The surface this antibody Fv covered on a Chloroflexota chorismate mutase was mostly loop, with a stretch of helix alongside, and it mixed small nonpolar side chains with exposed backbone and a few charges.

Target sequence: MLMAVRGVRGATTVRANDGKAIFDATAELLRILTELNGLRADDIGYVWFTVTPDLDAAFPADAARVGLGWTDVPLICGREIPVPGALDMCVRVLIAWNTSKTQKEIRHAFLRGAKALRPAWAVDLPNDGRKGER

Starting Fv: VH: QVQLVQSGAEVKKPGASVKVSCKAFGYDFLYQRVHWVRQAPGQGLEWVGWIKPANGKTRYAQKFQGRVTMTRDTSISTAYMELSRLRSDDTAVYYCARYGYKEGIAFNSWGQGTMVTVSS VL: DIQMTQSPSSVSASVGDRVTIACQASQYVSSYVNWYQQRPGKAPQLLIYKASNLQSGVPSRFSGSGSGTDFTLTINSLQPEDFATYYCQQHKTDAWTFGGGTKLEIK

Co-folded model of the target and the binder:
Amino acid sequence: MLMAVRGVRGATTVRANDGKAIFDATAELLRILTELNGLRADDIGYVWFTVTPDLDAAFPADAARVGLGWTDVPLICGREIPVPGALDMCVRVLIAWNTSKTQKEIRHAFLRGAKALRPAWAVDLPNDGRKGER
Amino acid sequence: QVQLVQSGAEVKKPGASVKVSCKAFGYDFLYQRVHWVRQAPGQGLEWVGWIKPANGKTRYAQKFQGRVTMTRDTSISTAYMELSRLRSDDTAVYYCARYGYKEGIAFNSWGQGTMVTVSS
Amino acid sequence: DIQMTQSPSSVSASVGDRVTIACQASQYVSSYVNWYQQRPGKAPQLLIYKASNLQSGVPSRFSGSGSGTDFTLTINSLQPEDFATYYCQQHKTDAWTFGGGTKLEIK
């Protein structure tokens, strides 16, 4: 079966610039992307994260390495381009995935406040819209 | 439909404080800054500062440093601006506003304004 | 802080006229300039964003141009509802600054 490298995109927002908050939001995103596509760490070439400038309390890559056990996957984190007016508190991810699927078959996931970035790739979660809940 | 709804007009004496509220509807309040802008009668627009609702971080115009405090209550999607040690030249309409930009599209909303009158 | 110098402070014009309003930034702001219309007794409304893009619902007689430090709002074929005050605003920094405003009056 012929394998090709496909891009898998995701994004989410984080409620606070806090190490646990960044870790949990990123792990949630990666688990959803894994479930939607059937990702296996052995098939991932690399993962590229960006964070908006207001997120500096932790590396989102830690969620992949520690949270998902992707210890052999090359991971890189970067600062997102700070275009004035862009969405705050946002983690973005790009996964290079070796798969027999076509690019059209790839399931992207944009969560929470990041749904506004790509409505066609938005994924609703059970607790979406619960603003201000504890 | 995005809406910012502000508290009602206030009349205050010099030396008092005022706290204006701004409740957000129709967008994710946590992830866009809320700006405060004032306009004295017959005058132009003057930026007061902003708050990031997610973490409460603020930035104030230098003119208002030490007199303005911006807060929020994320449970009710509401931002607040408090101005202390009021003077007669603080008489103005105070607006909350948001501005966002995504993929070539701007999102802009202003509250209806809150008149604050400072008089003896 | 970045200062925005707006001119003229007022203009008197007739329906059908072409009106041009200028705004100059004290520092380079790229294209991060917005233009607002404010009608008497109302909050400002966004007309033009990122120097030249029309906001949804804004008539095509409005246009914006410029980059760097010099910006222009143009109204082609002025209409009675265009009687308002216009403001430029930079947002290249997160500390907004506004021009002094231009009051457009009908002759």

The structures were modeled, and all effects on binding are estimates from them, untested at the bench. H: and L: mark the binder's heavy and light chains, and unprefixed residues belong to the target. Numbering is sequential along each chain. Each mutant was built on and compared with the reference, meaning the best design up to that point.

Put simply, H:Lys102→Tyr in CDR-H3 was predicted to make the binder stick far more tightly. The lysine had lain against Ala116 and Leu117 on the helix, hydrogen bonding to the Ala116 backbone. Tyrosine gave up that bond but touched both residues and also reached Ala86 and Leu87 in the neighboring loop. The pose shifted, and H:Asp28 gained a hydrogen bond to the Gly113 backbone. Spanning loop and helix with a broad ring may have helped, as may the shift. This mutant became the reference.

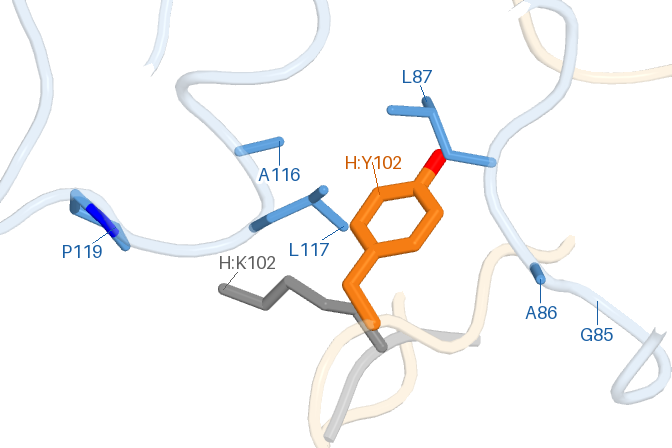
H:Lys102→Tyr near Ala86, Leu87, Ala116 and Leu117, with the old side chain gray, the new one orange and target residues blue. Only one of the repeated predictions is pictured each time, with dashes for its possible hydrogen bonds; the text follows the consensus of the predictions, so the two can differ.

L:Lys92→Tyr in CDR-L3 was likely a setback for modeled binding. Both side chains only grazed Pro84, so the ring bought no new packing, and the contacts did not explain the drop. The lysine stayed.

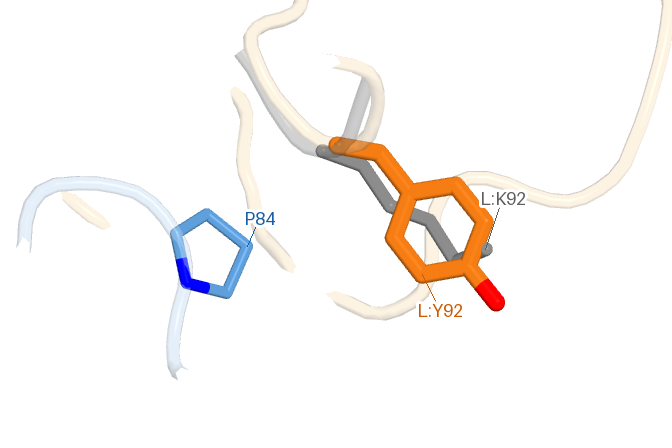
L:Lys92→Tyr beside Pro84.

Judged against the reference, the L:Tyr32→Val mutant had a looser predicted hold. This CDR-L1 tyrosine had covered both Val83 and Pro84, whereas valine reached only Pro84. Valine was probably too short to span this nonpolar patch, and it was not kept.

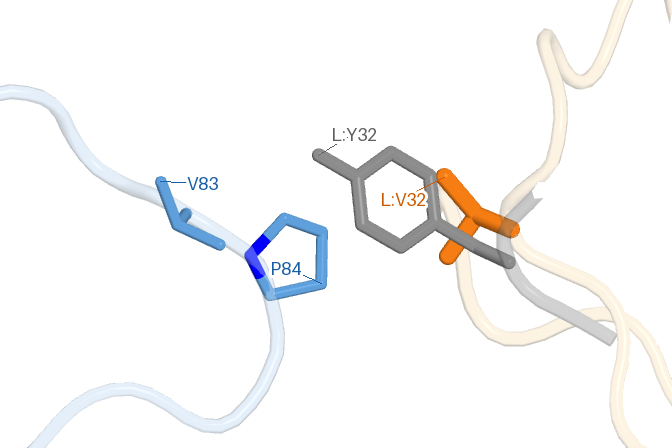
L:Tyr32→Val beside Val83 and Pro84.

H:Tyr102→Asp, in short, made the binder stick much more tightly in the model. Aspartate kept contact with Ala86 and Leu117, hydrogen bonded to the Leu87 backbone and formed a salt bridge with Arg92. Next door, H:Glu103 gained salt bridges to Arg9 and Arg92 and settled against Phe110. Pairing two carboxylates with these strand arginines apparently outweighed losing the Ala116 contact and the H:Asp28 hydrogen bond. Aspartate replaced tyrosine in the reference.

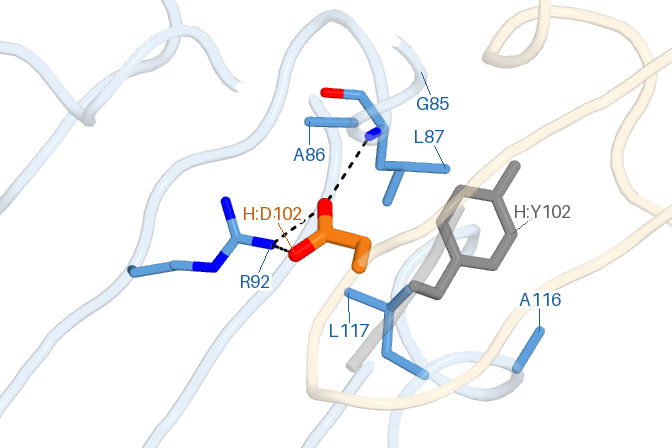
H:Tyr102→Asp among Ala86, Leu87, Arg92 and Leu117.

H:Asp102→Thr was predicted to be a major setback. Threonine rested against Ala116 and Leu117, without the Arg92 salt bridge or the bond to Leu87. H:Glu103 also lost Arg9, Arg92 and Phe110, which suggested that the aspartate helped seat its neighbor in a way a small neutral side chain could not. The reference stood.

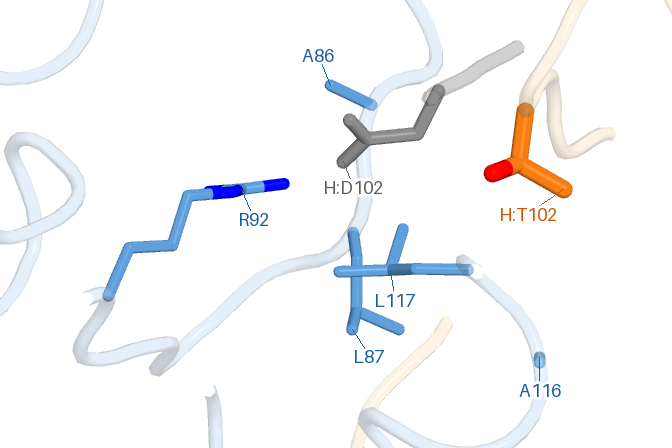
H:Asp102→Thr with Leu87, Arg92, Ala116 and Leu117.

Compared with the reference, the H:Glu103→Leu mutant's computed hold was far looser. This CDR-H3 glutamate had formed salt bridges with Arg9, Arg92 and Arg118 while lying against Phe110 and Leu117. With leucine, the binder could not be placed reliably, so there were no new contacts to interpret. Leaving an arginine cluster without that countercharge was a plausible cause, and the mutant was dropped.

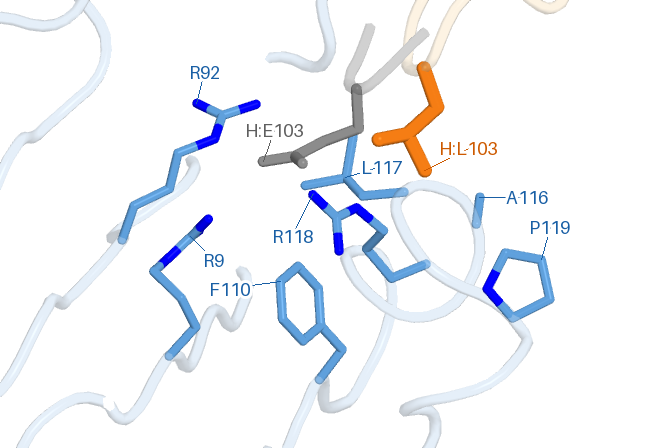
H:Glu103→Leu with Arg9, Arg92, Phe110 and Arg118.

In plain terms, H:Glu103→Tyr was expected to make the binder stick far less tightly. It too gave no trustworthy pose. Tyrosine offers a ring and a hydroxyl but, like leucine, no negative charge, so both results pointed to a need for the carboxylate. Glutamate was retained.

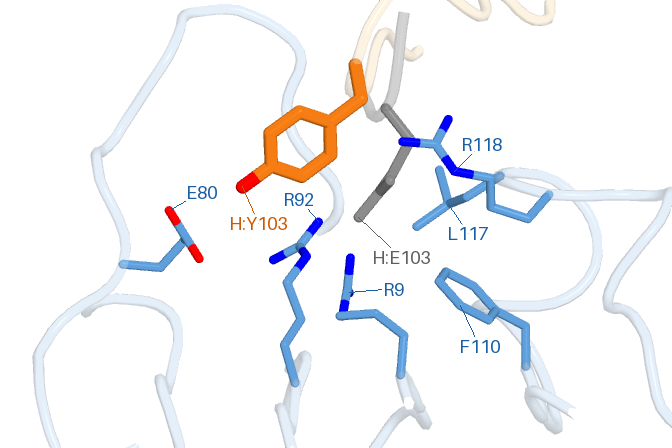
H:Glu103→Tyr with Arg9, Glu80, Arg92 and Arg118.

H:Phe107→Lys in CDR-H3 was likely a step backward for binding. The phenylalanine had leaned on Ala116 and Leu117, and lysine traded that packing for a hydrogen bond to the Ala116 backbone. Meanwhile H:Glu103 lost its contacts with Arg9, Arg92 and Phe110. Removing the ring, or adding positive charge near a basic patch, may have unseated the loop. The substitution was discarded.

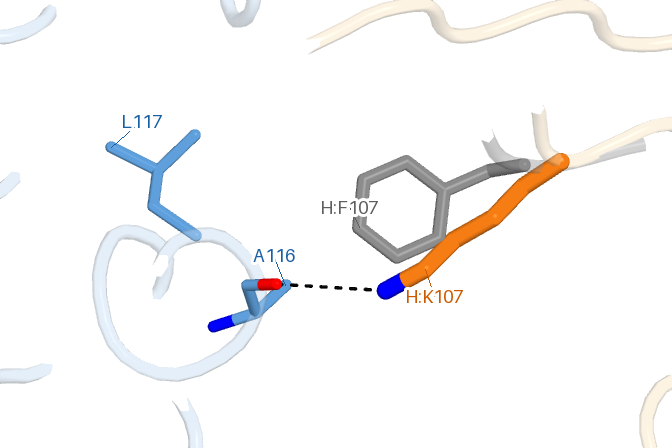
H:Phe107→Lys beside Ala116 and Leu117.

Set against the reference, the H:Leu30→Gln mutant had a much looser predicted grip. This CDR-H1 leucine had rested on Arg15, which glutamine hardly reached. Packing also disappeared between H:Tyr31 and Leu87, H:Lys52 and Asp54, and H:Ala54 and Met89. Arginine has a hydrocarbon stem that can suit a nonpolar partner, and that contact may have steadied CDR-H1 and CDR-H2 together on the target. Leucine stayed.

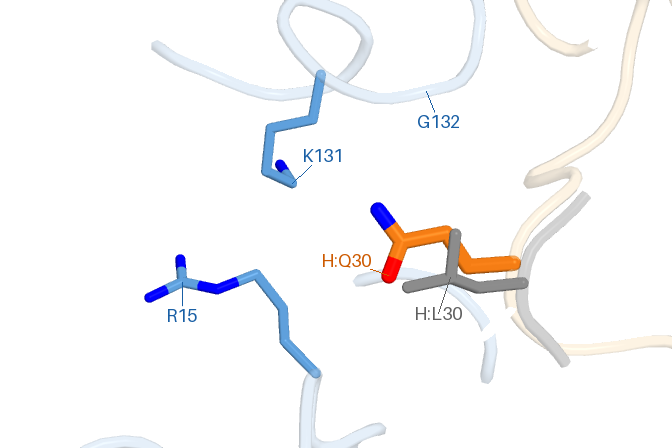
H:Leu30→Gln with Arg15, Lys131 and Gly132.

Simply put, H:Gly100→Leu in CDR-H3 was predicted to make the binder stick more tightly. Glycine had only brushed Gly85, while leucine lay against Ala86 and Leu87. H:Asp28 regained its hydrogen bond to the Gly113 backbone, although H:Phe107 came away from Ala116 and Leu117. Covering nonpolar loop surface from a position that had lacked a side chain probably paid for that loss. This mutant, carrying H:Leu100 and H:Asp102, became the reference.

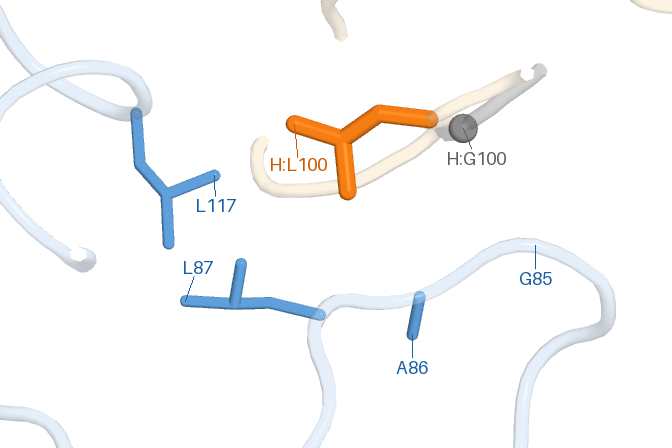
H:Gly100→Leu with Gly85, Ala86, Leu87 and Leu117.

H:Ile105→Val, also in CDR-H3, was likely a wash for modeled binding. Isoleucine had packed against Leu117, and valine, one carbon smaller, only skimmed it. That contact seemed to contribute little, and the reference was unchanged.

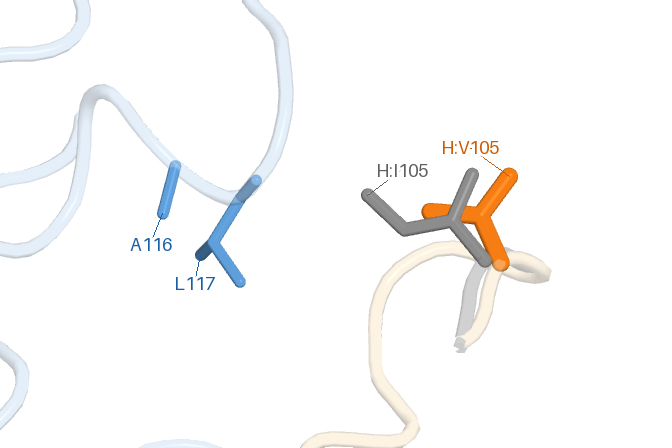
H:Ile105→Val beside Ala116 and Leu117.

Judged against the reference, the L:Tyr32→Ile mutant's computed hold was looser. Like valine, isoleucine kept Pro84 and missed Val83. H:Tyr99 picked up Gly85, but H:Ala54 lost Met89, and Ala86 lost both its packing with H:Leu100 and its backbone hydrogen bond with H:Tyr101. Being nonpolar was apparently not enough without the ring's reach, so tyrosine remained.

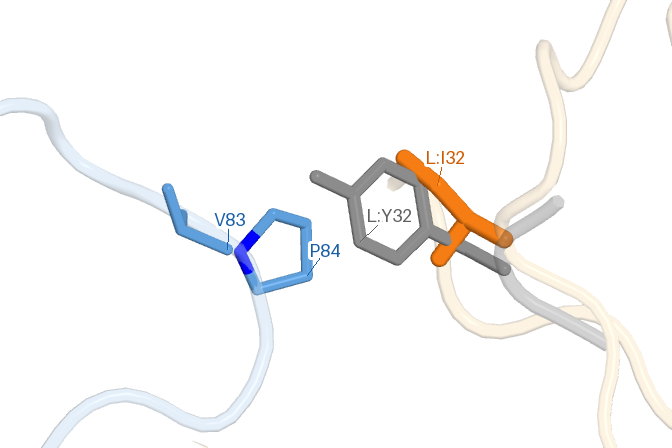
L:Tyr32→Ile next to Val83 and Pro84.

H:Asp102→Glu, put plainly, made the binder stick far less tightly in the model. Yet glutamate kept the same packing, the Leu87 hydrogen bond and the Arg92 salt bridge, so its own contacts did not explain the result. Elsewhere, H:Tyr101 gained packing against Gly85 but lost its backbone bond to Ala86, while H:Lys52 and H:Ala54 no longer packed against Asp54 and Met89, respectively. Accommodating the extra methylene may have displaced the surrounding interface. Aspartate was kept.

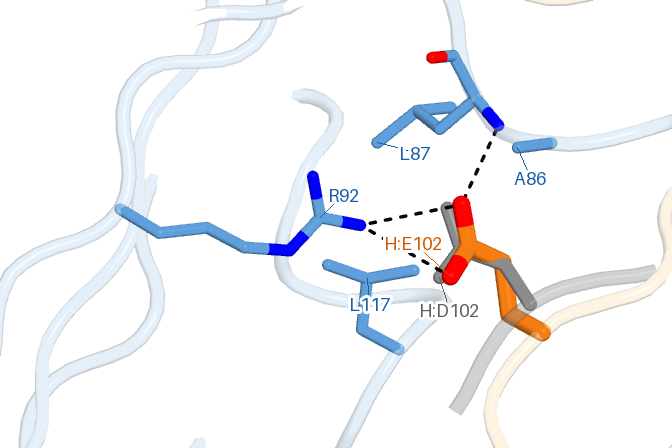
H:Asp102→Glu among Ala86, Leu87, Arg92 and Leu117.

H:Asp102→Met was likely a severe setback for predicted binding. Methionine sat on Ala116 and Leu117 as threonine had, forming neither of aspartate's polar bonds. H:Glu103 lost its bridges to Arg9 and Arg92, and H:Tyr101 again exchanged its Ala86 bond for Gly85 packing. The position appeared to favor negative charge and short length together, and the reference stood.

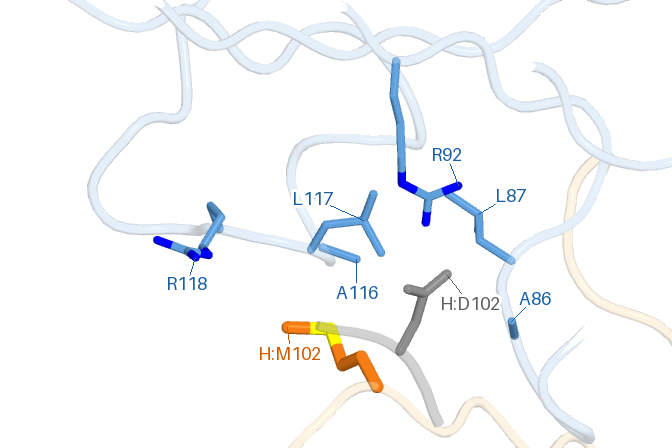
H:Asp102→Met with Ala86, Arg92, Ala116 and Leu117.

Made again on the reference carrying H:Leu100 and H:Asp102, L:Tyr32→Val gave a looser predicted hold. Valine once more touched Pro84 without Val83, while H:Tyr99 gained Gly85 and H:Ile105 lost Leu117. The same result in two backgrounds strengthened the case for covering both target residues, and valine was not adopted.

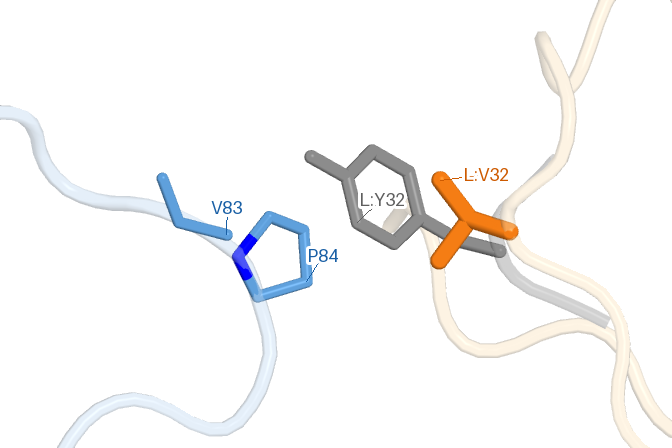
L:Tyr32→Val with Val83 and Pro84.

The best design overall differed from the start by H:Gly100→Leu and H:Lys102→Asp. It was predicted to bind far better than the starting Fv, with a confidently modeled interface.

Its sequence: VH: QVQLVQSGAEVKKPGASVKVSCKAFGYDFLYQRVHWVRQAPGQGLEWVGWIKPANGKTRYAQKFQGRVTMTRDTSISTAYMELSRLRSDDTAVYYCARYLYDEGIAFNSWGQGTMVTVSS VL: DIQMTQSPSSVSASVGDRVTIACQASQYVSSYVNWYQQRPGKAPQLLIYKASNLQSGVPSRFSGSGSGTDFTLTINSLQPEDFATYYCQQHKTDAWTFGGGTKLEIK

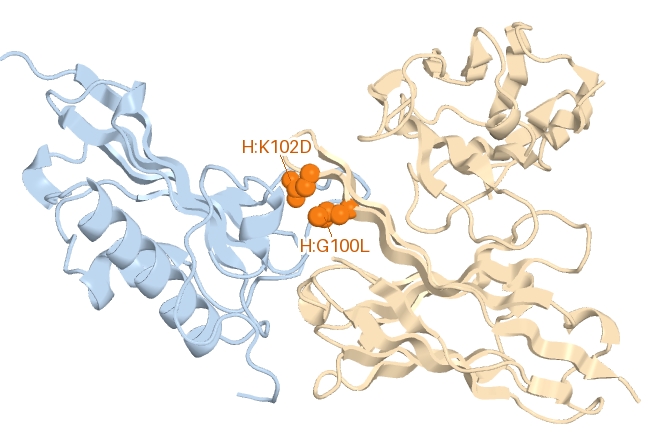
The whole final complex, with the target pale blue, the binder pale orange and the changed side chains, H:Leu100 and H:Asp102, as orange spheres.

For this target, the predictions favored an acidic pair in CDR-H3 facing the arginines: a short aspartate at H:102 for Arg92 and the Leu87 backbone, and glutamate at H:103 for Arg9, Arg92 and Arg118. Around that pair they favored nonpolar cover, with leucine at H:100 on Ala86 and Leu87, leucine at H:30 on Arg15, and a tyrosine ring at L:32 across Val83 and Pro84. The model also showed backbone bonds from H:Tyr31 and H:Tyr101, and salt bridges from H:Arg33 to Asp88 and H:Lys52 to Asp54, though those positions were never varied.

The predictions argued most strongly against neutralizing either acid, lengthening H:Asp102 even by one carbon, or putting polar glutamine at H:30. They also disfavored smaller branched residues at L:32, lysine at H:107 and tyrosine at L:92, while H:105 accepted isoleucine and valine about equally.